# Mutating a nanobody against a bacterial glutaredoxin family protein

Target, a bacterial glutaredoxin family protein: MNIAIYKKTGCPWAAAVAAFLKAQDIPFEERDMTQNPDFKREVEEKSGQSKSPTLIIDGEVLPNASVEQVFEVLQKKK

Starting nanobody (VHH): QVQLQESGGGLVQAGGSLRLSCAASGGTSGIYAVGWFRQAPGKEREFVAASLLRYGITYYADSVRGRFTISRDNAKNTVYLEMNSLKPEDTAVYYCAALQGDIDMFLIPEGYDFWGQGTQVTVSS

This is the structural model for those sequences.
């Protein structure tokens, strides 16, 4: 499973999703768009937007992702 | 309306253990998470650990991971924080809190709707 989190520095919603994944030992990459504008361009190219957080889970895009949406996507992949 | 009461704080030597209790009374339906926060003098209240009841998972701050454990006794409506390998830097007032609103806010105090009064933990060297 490949998970990327595109986020703005200090975003509490991104932190909540990251903590939710960490608590389950699910690996992910964080891509901070504030610190590296290339990540903002990447997520815009892949999804047409750059809201924080945007998750890409095995190619599925979750713009403005919440813990509940991430939970639901993970349940479908079981 | 849920009411929370902490107990179990006290003075302990470094390396020691304590178990904090958070007893809930009143209506507890709709509580999505129970969190523990702590506040040292002159510092802001900081996240320690949370039980995300809706998802059956727990999350710990990096500073306590591996040393602290959350558990529950549903018959008593009580959540526990087992604290092991205590360090002087763990000295703080510990608060339990219940989250009924937005689960995406579980890492910050502003996301929690109900709070206990706090219990002092002092770790001497």
């Amino acid at each position: 499973m490949n998970i990327a989190i595109y986020k703005k520095t200090g975003c509490p919603w991104a932190a909540a999703v990251a903590a939710f994944l960490k608590a389950q030992d699910i690996p992910f990459e964080e891509r901070d768009m504030t610190q590296n504008p290339d990540f903002k361009r990447e997520v815009e190219e892949k999804s047409g937007q750059s809201k924080s957080p945007t998750l890409i889970i095995d190619g599925e895009v979750l713009p403005n992702a919440s813990v509940e949406q991430v939970f639901e996507v993970l349940q479908k992949k079981k | 309306q849920v009411q929370l009461q902490e107990s179990g704080g006290g003075l302990v030597q470094a390396g020691g253990s304590l178990r904090l209790s958070c007893a809930a009374s009143g209506g507890t339906s709709g509580i999505y998470a129970v969190g523990w926060f702590r506040q040292a003098p002159g510092k802001e209240r900081e996240f320690v650990a949370a039980s995300l009841l809706r998802y059956g998972i727990t999350y710990y701050a990096d500073s306590v991971r591996g040393r602290f454990t959350i558990s529950r006794d549903n018959a008593k409506n009580t959540v526990y924080l087992e604290m092991n390998s205590l360090k002087p830097e763990d000295t703080a007032v510990y608060y339990c809190a219940a989250l009924q609103g937005d689960i995406d806010m579980f890492l910050i105090p502003e996301g929690y709707d109900f709070w206990g009064q706090g219990t002092q933990v002092t770790v001497s060297s």

The site on the target was mostly helical. One stretch supplied P12, W13, A15, A16, A19, F20, K22, A23 and Q24, and another supplied V67, E68 and F71, with S66 in the adjoining loop. The nanobody met this largely nonpolar surface with CDR2 (R54, Y55, I57, Y59) and CDR3 (I103 through L107). Numbering runs sequentially along each chain and follows no antibody scheme.

The structures and binding effects described here, however plausible, were computed and never measured. Each mutant was made from and compared with the current lead, initially the starting nanobody.

## Mutant 1: I108L

Once I108L was introduced, the predicted interaction with the target strengthened. In CDR3, I108 had made no consistent target contact, whereas leucine just reached the target's P12. Binder I57 also picked up target A23. A little more nonpolar contact may account for the gain, and this mutant became the current lead.

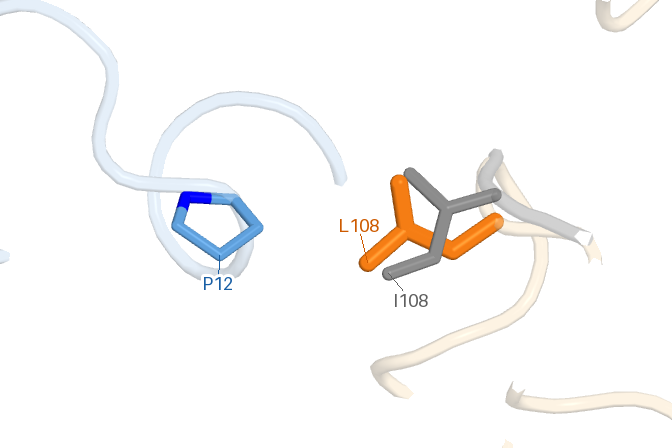
I108L near target P12, with the old side chain in gray, the new one in orange and target residues in blue. Throughout, dashed lines are the polar contacts of just the one model drawn; the discussion ignores those that don't recur across predictions.

## Mutant 2: I57A

The next change was I57A, and the computed outcome was a decline in binding. The CDR2 isoleucine had rested against target F20, A23 and Q24. Alanine lost F20 and only grazed the others, suggesting that a methyl group was too short to cover this part of the helix. I57 stayed.

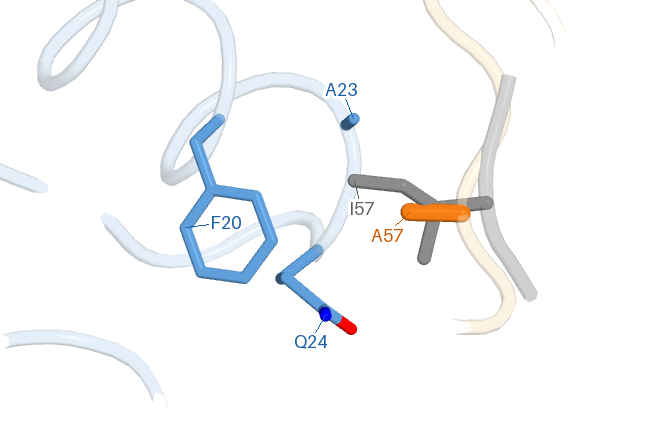
I57A beside target F20, A23 and Q24.

## Mutant 3: R54A

As far as predicted binding went, R54A was highly detrimental. The CDR2 arginine had formed a salt bridge with target E68, while alanine made no lasting contact. The hydrogen bond from binder Y55 to E68 disappeared too, so the arginine may have helped hold the glutamate where the tyrosine could reach it. The lead kept R54.

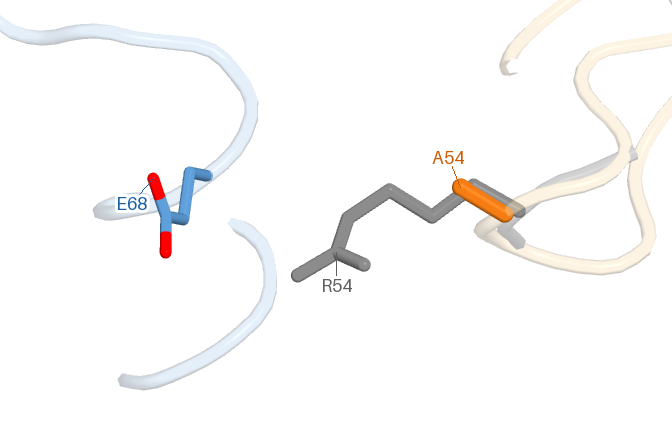
R54A and target E68.

## Mutant 4: D104F

For D104F, the computed verdict was strongly destabilizing for binding. The CDR3 aspartate had sat against target W13, S66 and V67, hydrogen bonding to the V67 backbone. The mutant could not be placed reliably on the target, so its contacts are unknown. A phenyl ring cannot replace that hydrogen bond and may also have been too bulky. D104 stayed.

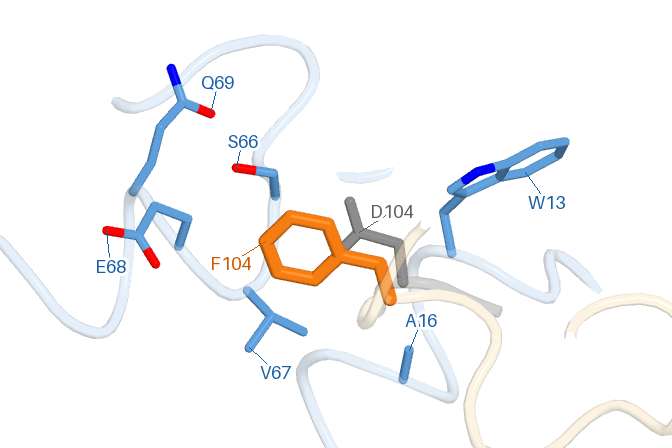
D104F, laid onto the earlier design's pose, near target W13, S66 and V67.

## Mutant 5: I103V

With I103V in place, predicted binding persisted essentially unaltered. Both side chains at this CDR3 position leaned on target V67, and binder Y55 gained some packing against E68. The smaller branched residue apparently did the same job, but offered no clear reason to change the lead.

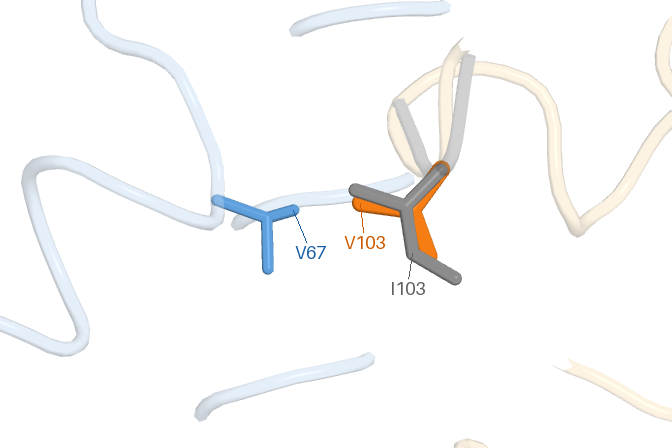
I103V next to target V67.

## Mutant 6: R54N

The binder was given R54N, and modelled binding declined sharply. Asparagine is polar but short and uncharged, and it held no contact with the target. As with alanine, both the salt bridge and Y55's hydrogen bond to target E68 were lost. Binder I57 also left A23, while L52 settled against F20. Polarity alone seemed no substitute for arginine's reach and charge, and the mutant was dropped.

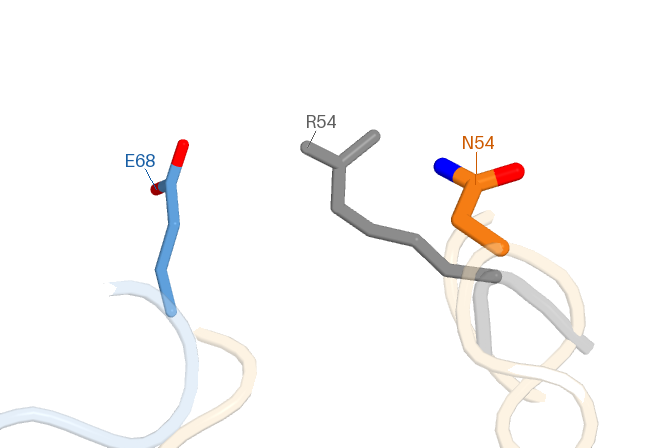
R54N and target E68.

## Mutant 7: Y32K and M105F

For predicted binding, Y32K and M105F together were beneficial. Position 32, in CDR1, had no stable target contact as either tyrosine or lysine. At 105, in CDR3, phenylalanine took over methionine's place against target W13, while binder D104 lost its packing with V67 but kept the backbone hydrogen bond.

Ring-to-ring contact with W13 is a tempting explanation, but the mutations came together and neither can be credited alone. Both went into the current lead.

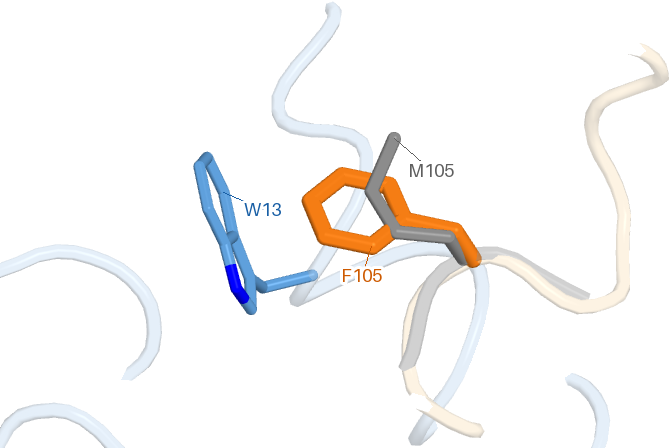
M105F against target W13.

## Mutant 8: Y55K and D104F

The pairing of Y55K with D104F was predicted to be severely destabilizing for binding. In CDR2, Y55 had covered target F20, V67 and F71 and hydrogen bonded to E68, while D104 had bonded to the V67 backbone. No trustworthy pose emerged for the double mutant, and it was discarded. Since D104F alone had already caused a large drop, this result says little about lysine at 55.

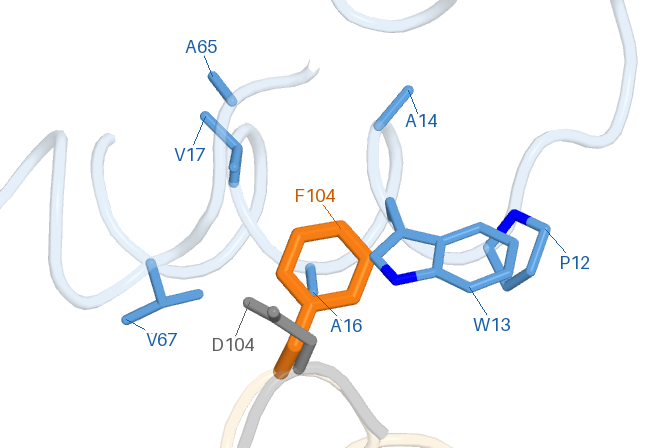
D104F, laid onto the earlier design's pose, with nearby target residues including W13, A16 and V67.

## Mutant 9: L52W

Once L52W was made, the modelled interaction weakened greatly. The CDR2 leucine had only brushed target F20. Tryptophan made fuller contact there, but binder L107 lost its contact with target A19. The large indole may have crowded the neighboring CDR3, a reminder that adding contact at one spot can cost it at another. L52 stayed.

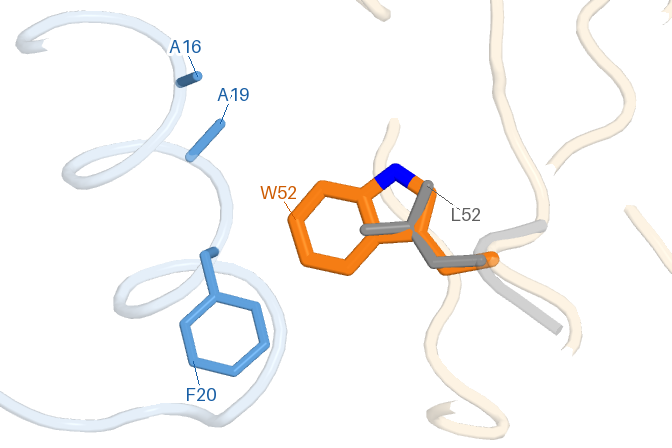
L52W near target A16, A19 and F20.

## Mutant 10: D104G

Another change was D104G, and the outcome was a steep fall in predicted binding. Aspartate's packing against target W13 and S66 and its hydrogen bond to the V67 backbone gave way to faint contacts with P12, W13 and A16. A new hydrogen bond from binder D102 to W13 did not compensate.

With both glycine and phenylalanine faring badly, excess bulk could not be the whole explanation at 104. The missing polar side chain was the likelier common cause, and the lead kept it.

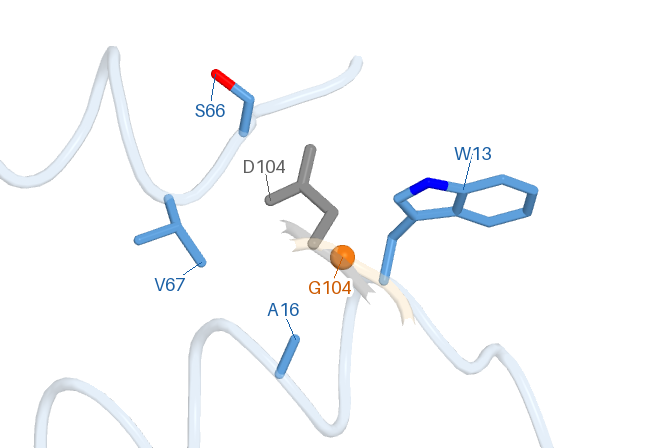
D104G among target W13, A16, S66 and V67.

## Mutant 11: F105L

In terms of computed binding, F105L was about neutral. Leucine lay against target W13 as phenylalanine had. Elsewhere, binder L108 made firmer contact with P12 and I103 lost V67. An aromatic ring therefore seemed unnecessary at 105, which weakens the ring-to-ring explanation for mutant 7. The lead retained F105.

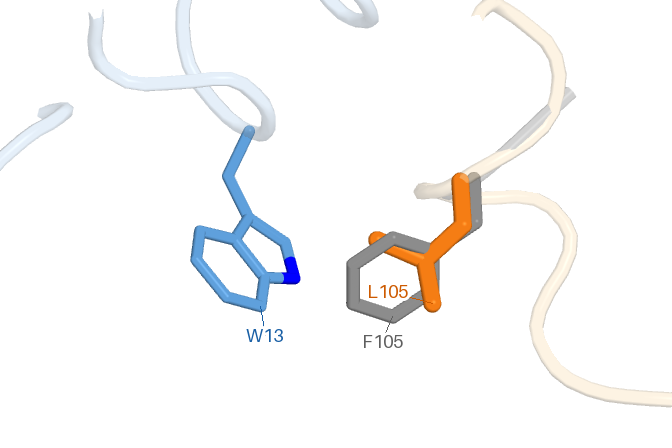
F105L against target W13.

## Mutant 12: L108Y

The predicted verdict on L108Y was roughly neutral for binding. Tyrosine sat properly against target P12, which leucine had only skimmed. Aromatic rings often pair well with proline, but the added contact at this edge of the site brought no clear benefit, so L108 remained.

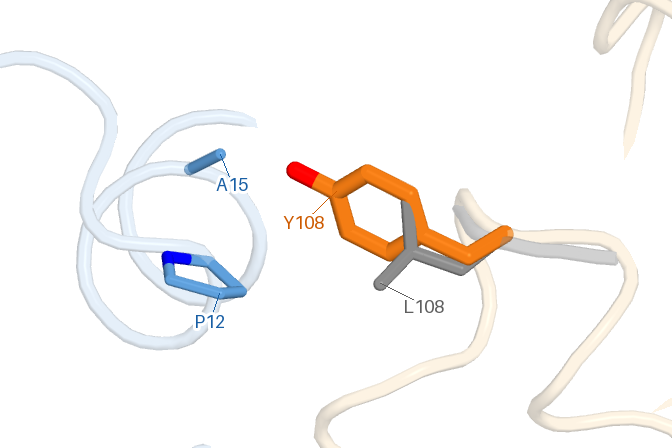
L108Y near target P12 and A15.

## Mutant 13: L53F

After L53F was introduced, the predicted interaction strengthened. Neither leucine nor phenylalanine at this CDR2 position held a contact with the target, so direct contacts do not explain the result. An effect on the shape of the loop carrying R54 and Y55 is possible but speculative. This mutant became the current lead.

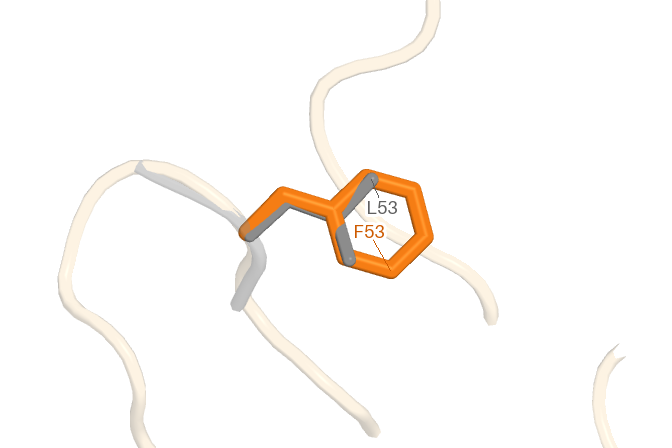
L53F, with no target residue close enough to be drawn.

## Mutant 14: R54Y

The binder next received R54Y, and computed binding declined. In the current lead, R54 both paired with target E68 and lay against F71. Tyrosine preserved the F71 contact but lost the salt bridge, and Y55's hydrogen bond to E68 vanished again.

The retained packing may explain why the penalty was smaller than for alanine or asparagine, although those were made on an earlier lead. R54 stayed.

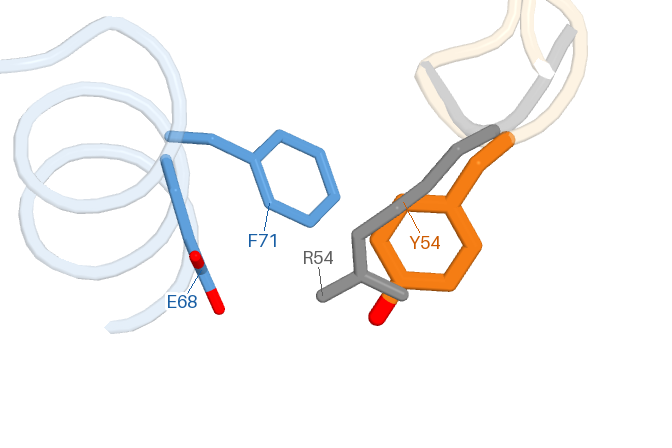
R54Y beside target E68 and F71.

## Mutant 15: Y59Q

Where predicted binding was concerned, Y59Q was very detrimental. The CDR2 tyrosine had spread across target A19, K22 and A23, and the glutamine mutant had no dependable pose. Small alanines leave a shallow surface on a helix, which a broad ring probably covers better than a flexible, polar chain. The lead kept Y59.

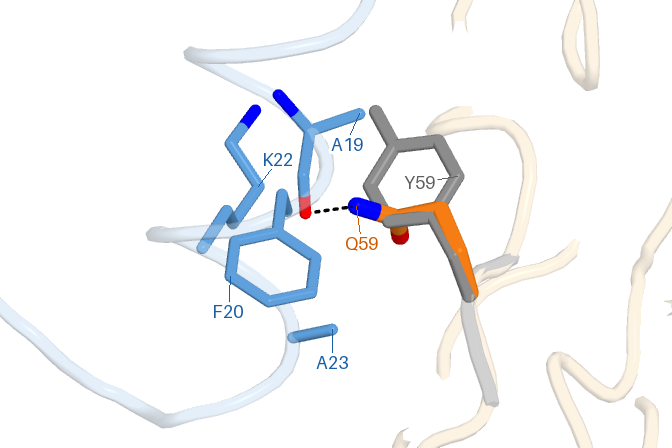
Y59Q near target A19, F20, K22 and A23.

## Mutant 16: D104G

D104G, this time on the lead containing F53, was predicted to be strongly destabilizing for binding. The hydrogen bond to the target's V67 backbone was again lost, and glycine made only glancing contacts with P12, A16 and V67. Binder Y55 also lost V67, Y59 lost K22, and F105 lost a contact it had by then made with P12.

A new salt bridge from binder K32 to target E68 did not rescue the mutant, which was dropped. Such scattered losses suggest that D104 helped seat the whole nanobody.

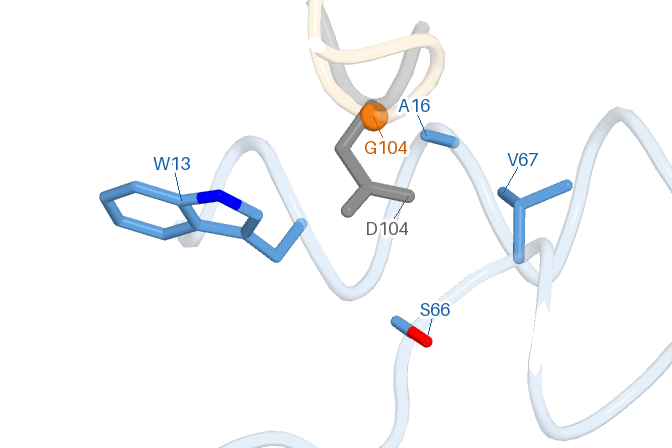
D104G in the F53 background, among target W13, A16, S66 and V67.

## Mutant 17: Y55W

With Y55W introduced, the modelled interaction weakened. Tryptophan still covered target F20, V67 and F71, but it lay against E68 without forming tyrosine's hydrogen bond. Binder I57 also lost A23. Tyrosine's combination of a ring and a well-placed hydroxyl seemed to suit this spot better than a larger ring, and Y55 stayed.

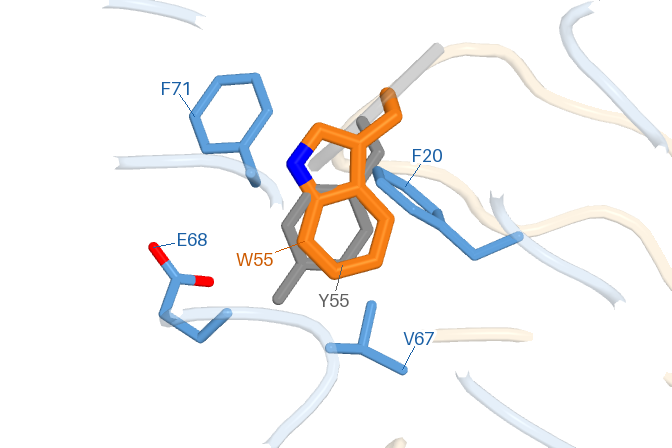
Y55W among target F20, V67, E68 and F71.

## Mutant 18: T58F

A change was made at T58F, and predicted binding stayed about the same. Threonine and phenylalanine at this CDR2 position both made only marginal contact with target A23. The added ring apparently found nothing more to cover, and the lead was left as it was.

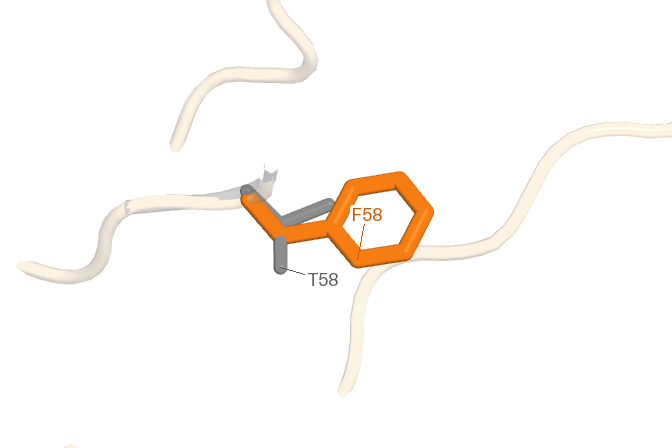
T58F, with no target residue close enough to be drawn.

## The resulting design

The best design overall was mutant 13, carrying Y32K, L53F, M105F and I108L. Its predicted binding was far better than the starting nanobody's, and its interface was modelled with confidence.

Final nanobody: QVQLQESGGGLVQAGGSLRLSCAASGGTSGIKAVGWFRQAPGKEREFVAASLFRYGITYYADSVRGRFTISRDNAKNTVYLEMNSLKPEDTAVYYCAALQGDIDFFLLPEGYDFWGQGTQVTVSS

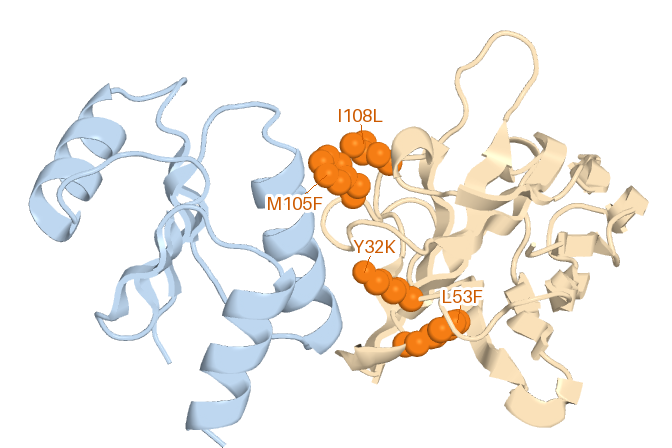
The whole final complex, with the target in pale blue, the binder in pale orange and side chains that differ from the start as orange spheres.

## What this target wants from a binder

The predictions favor polar anchors set within a nonpolar footprint. Binder position 54 did best with arginine, which reached target E68, and 55 with tyrosine, which hydrogen bonded to E68 while covering F20, V67 and F71. Position 104 did best with aspartate, bonded to the target's V67 backbone.

Around these, the models favor a sizeable hydrophobic residue at 57 against target F20, A23 and Q24, and tyrosine at 59 over A19, K22 and A23. Isoleucine or valine served at 103 against V67, and phenylalanine or leucine at 105 against W13. Binder F106 and L107 covered the target's A15, A16 and A19 patch, but were never varied. Leucine or tyrosine suited 108, and phenylalanine at 53 was favored for reasons the contacts left open.

The predictions argue against removing the charge at 54 or 104, trimming 57 to alanine, exchanging the ring at 59 for glutamine, and putting tryptophan at 52 or 55. Throughout, extra contact was a poor guide to predicted improvement, and every mutant that lost the polar bonds to target E68 or the V67 backbone fared worse.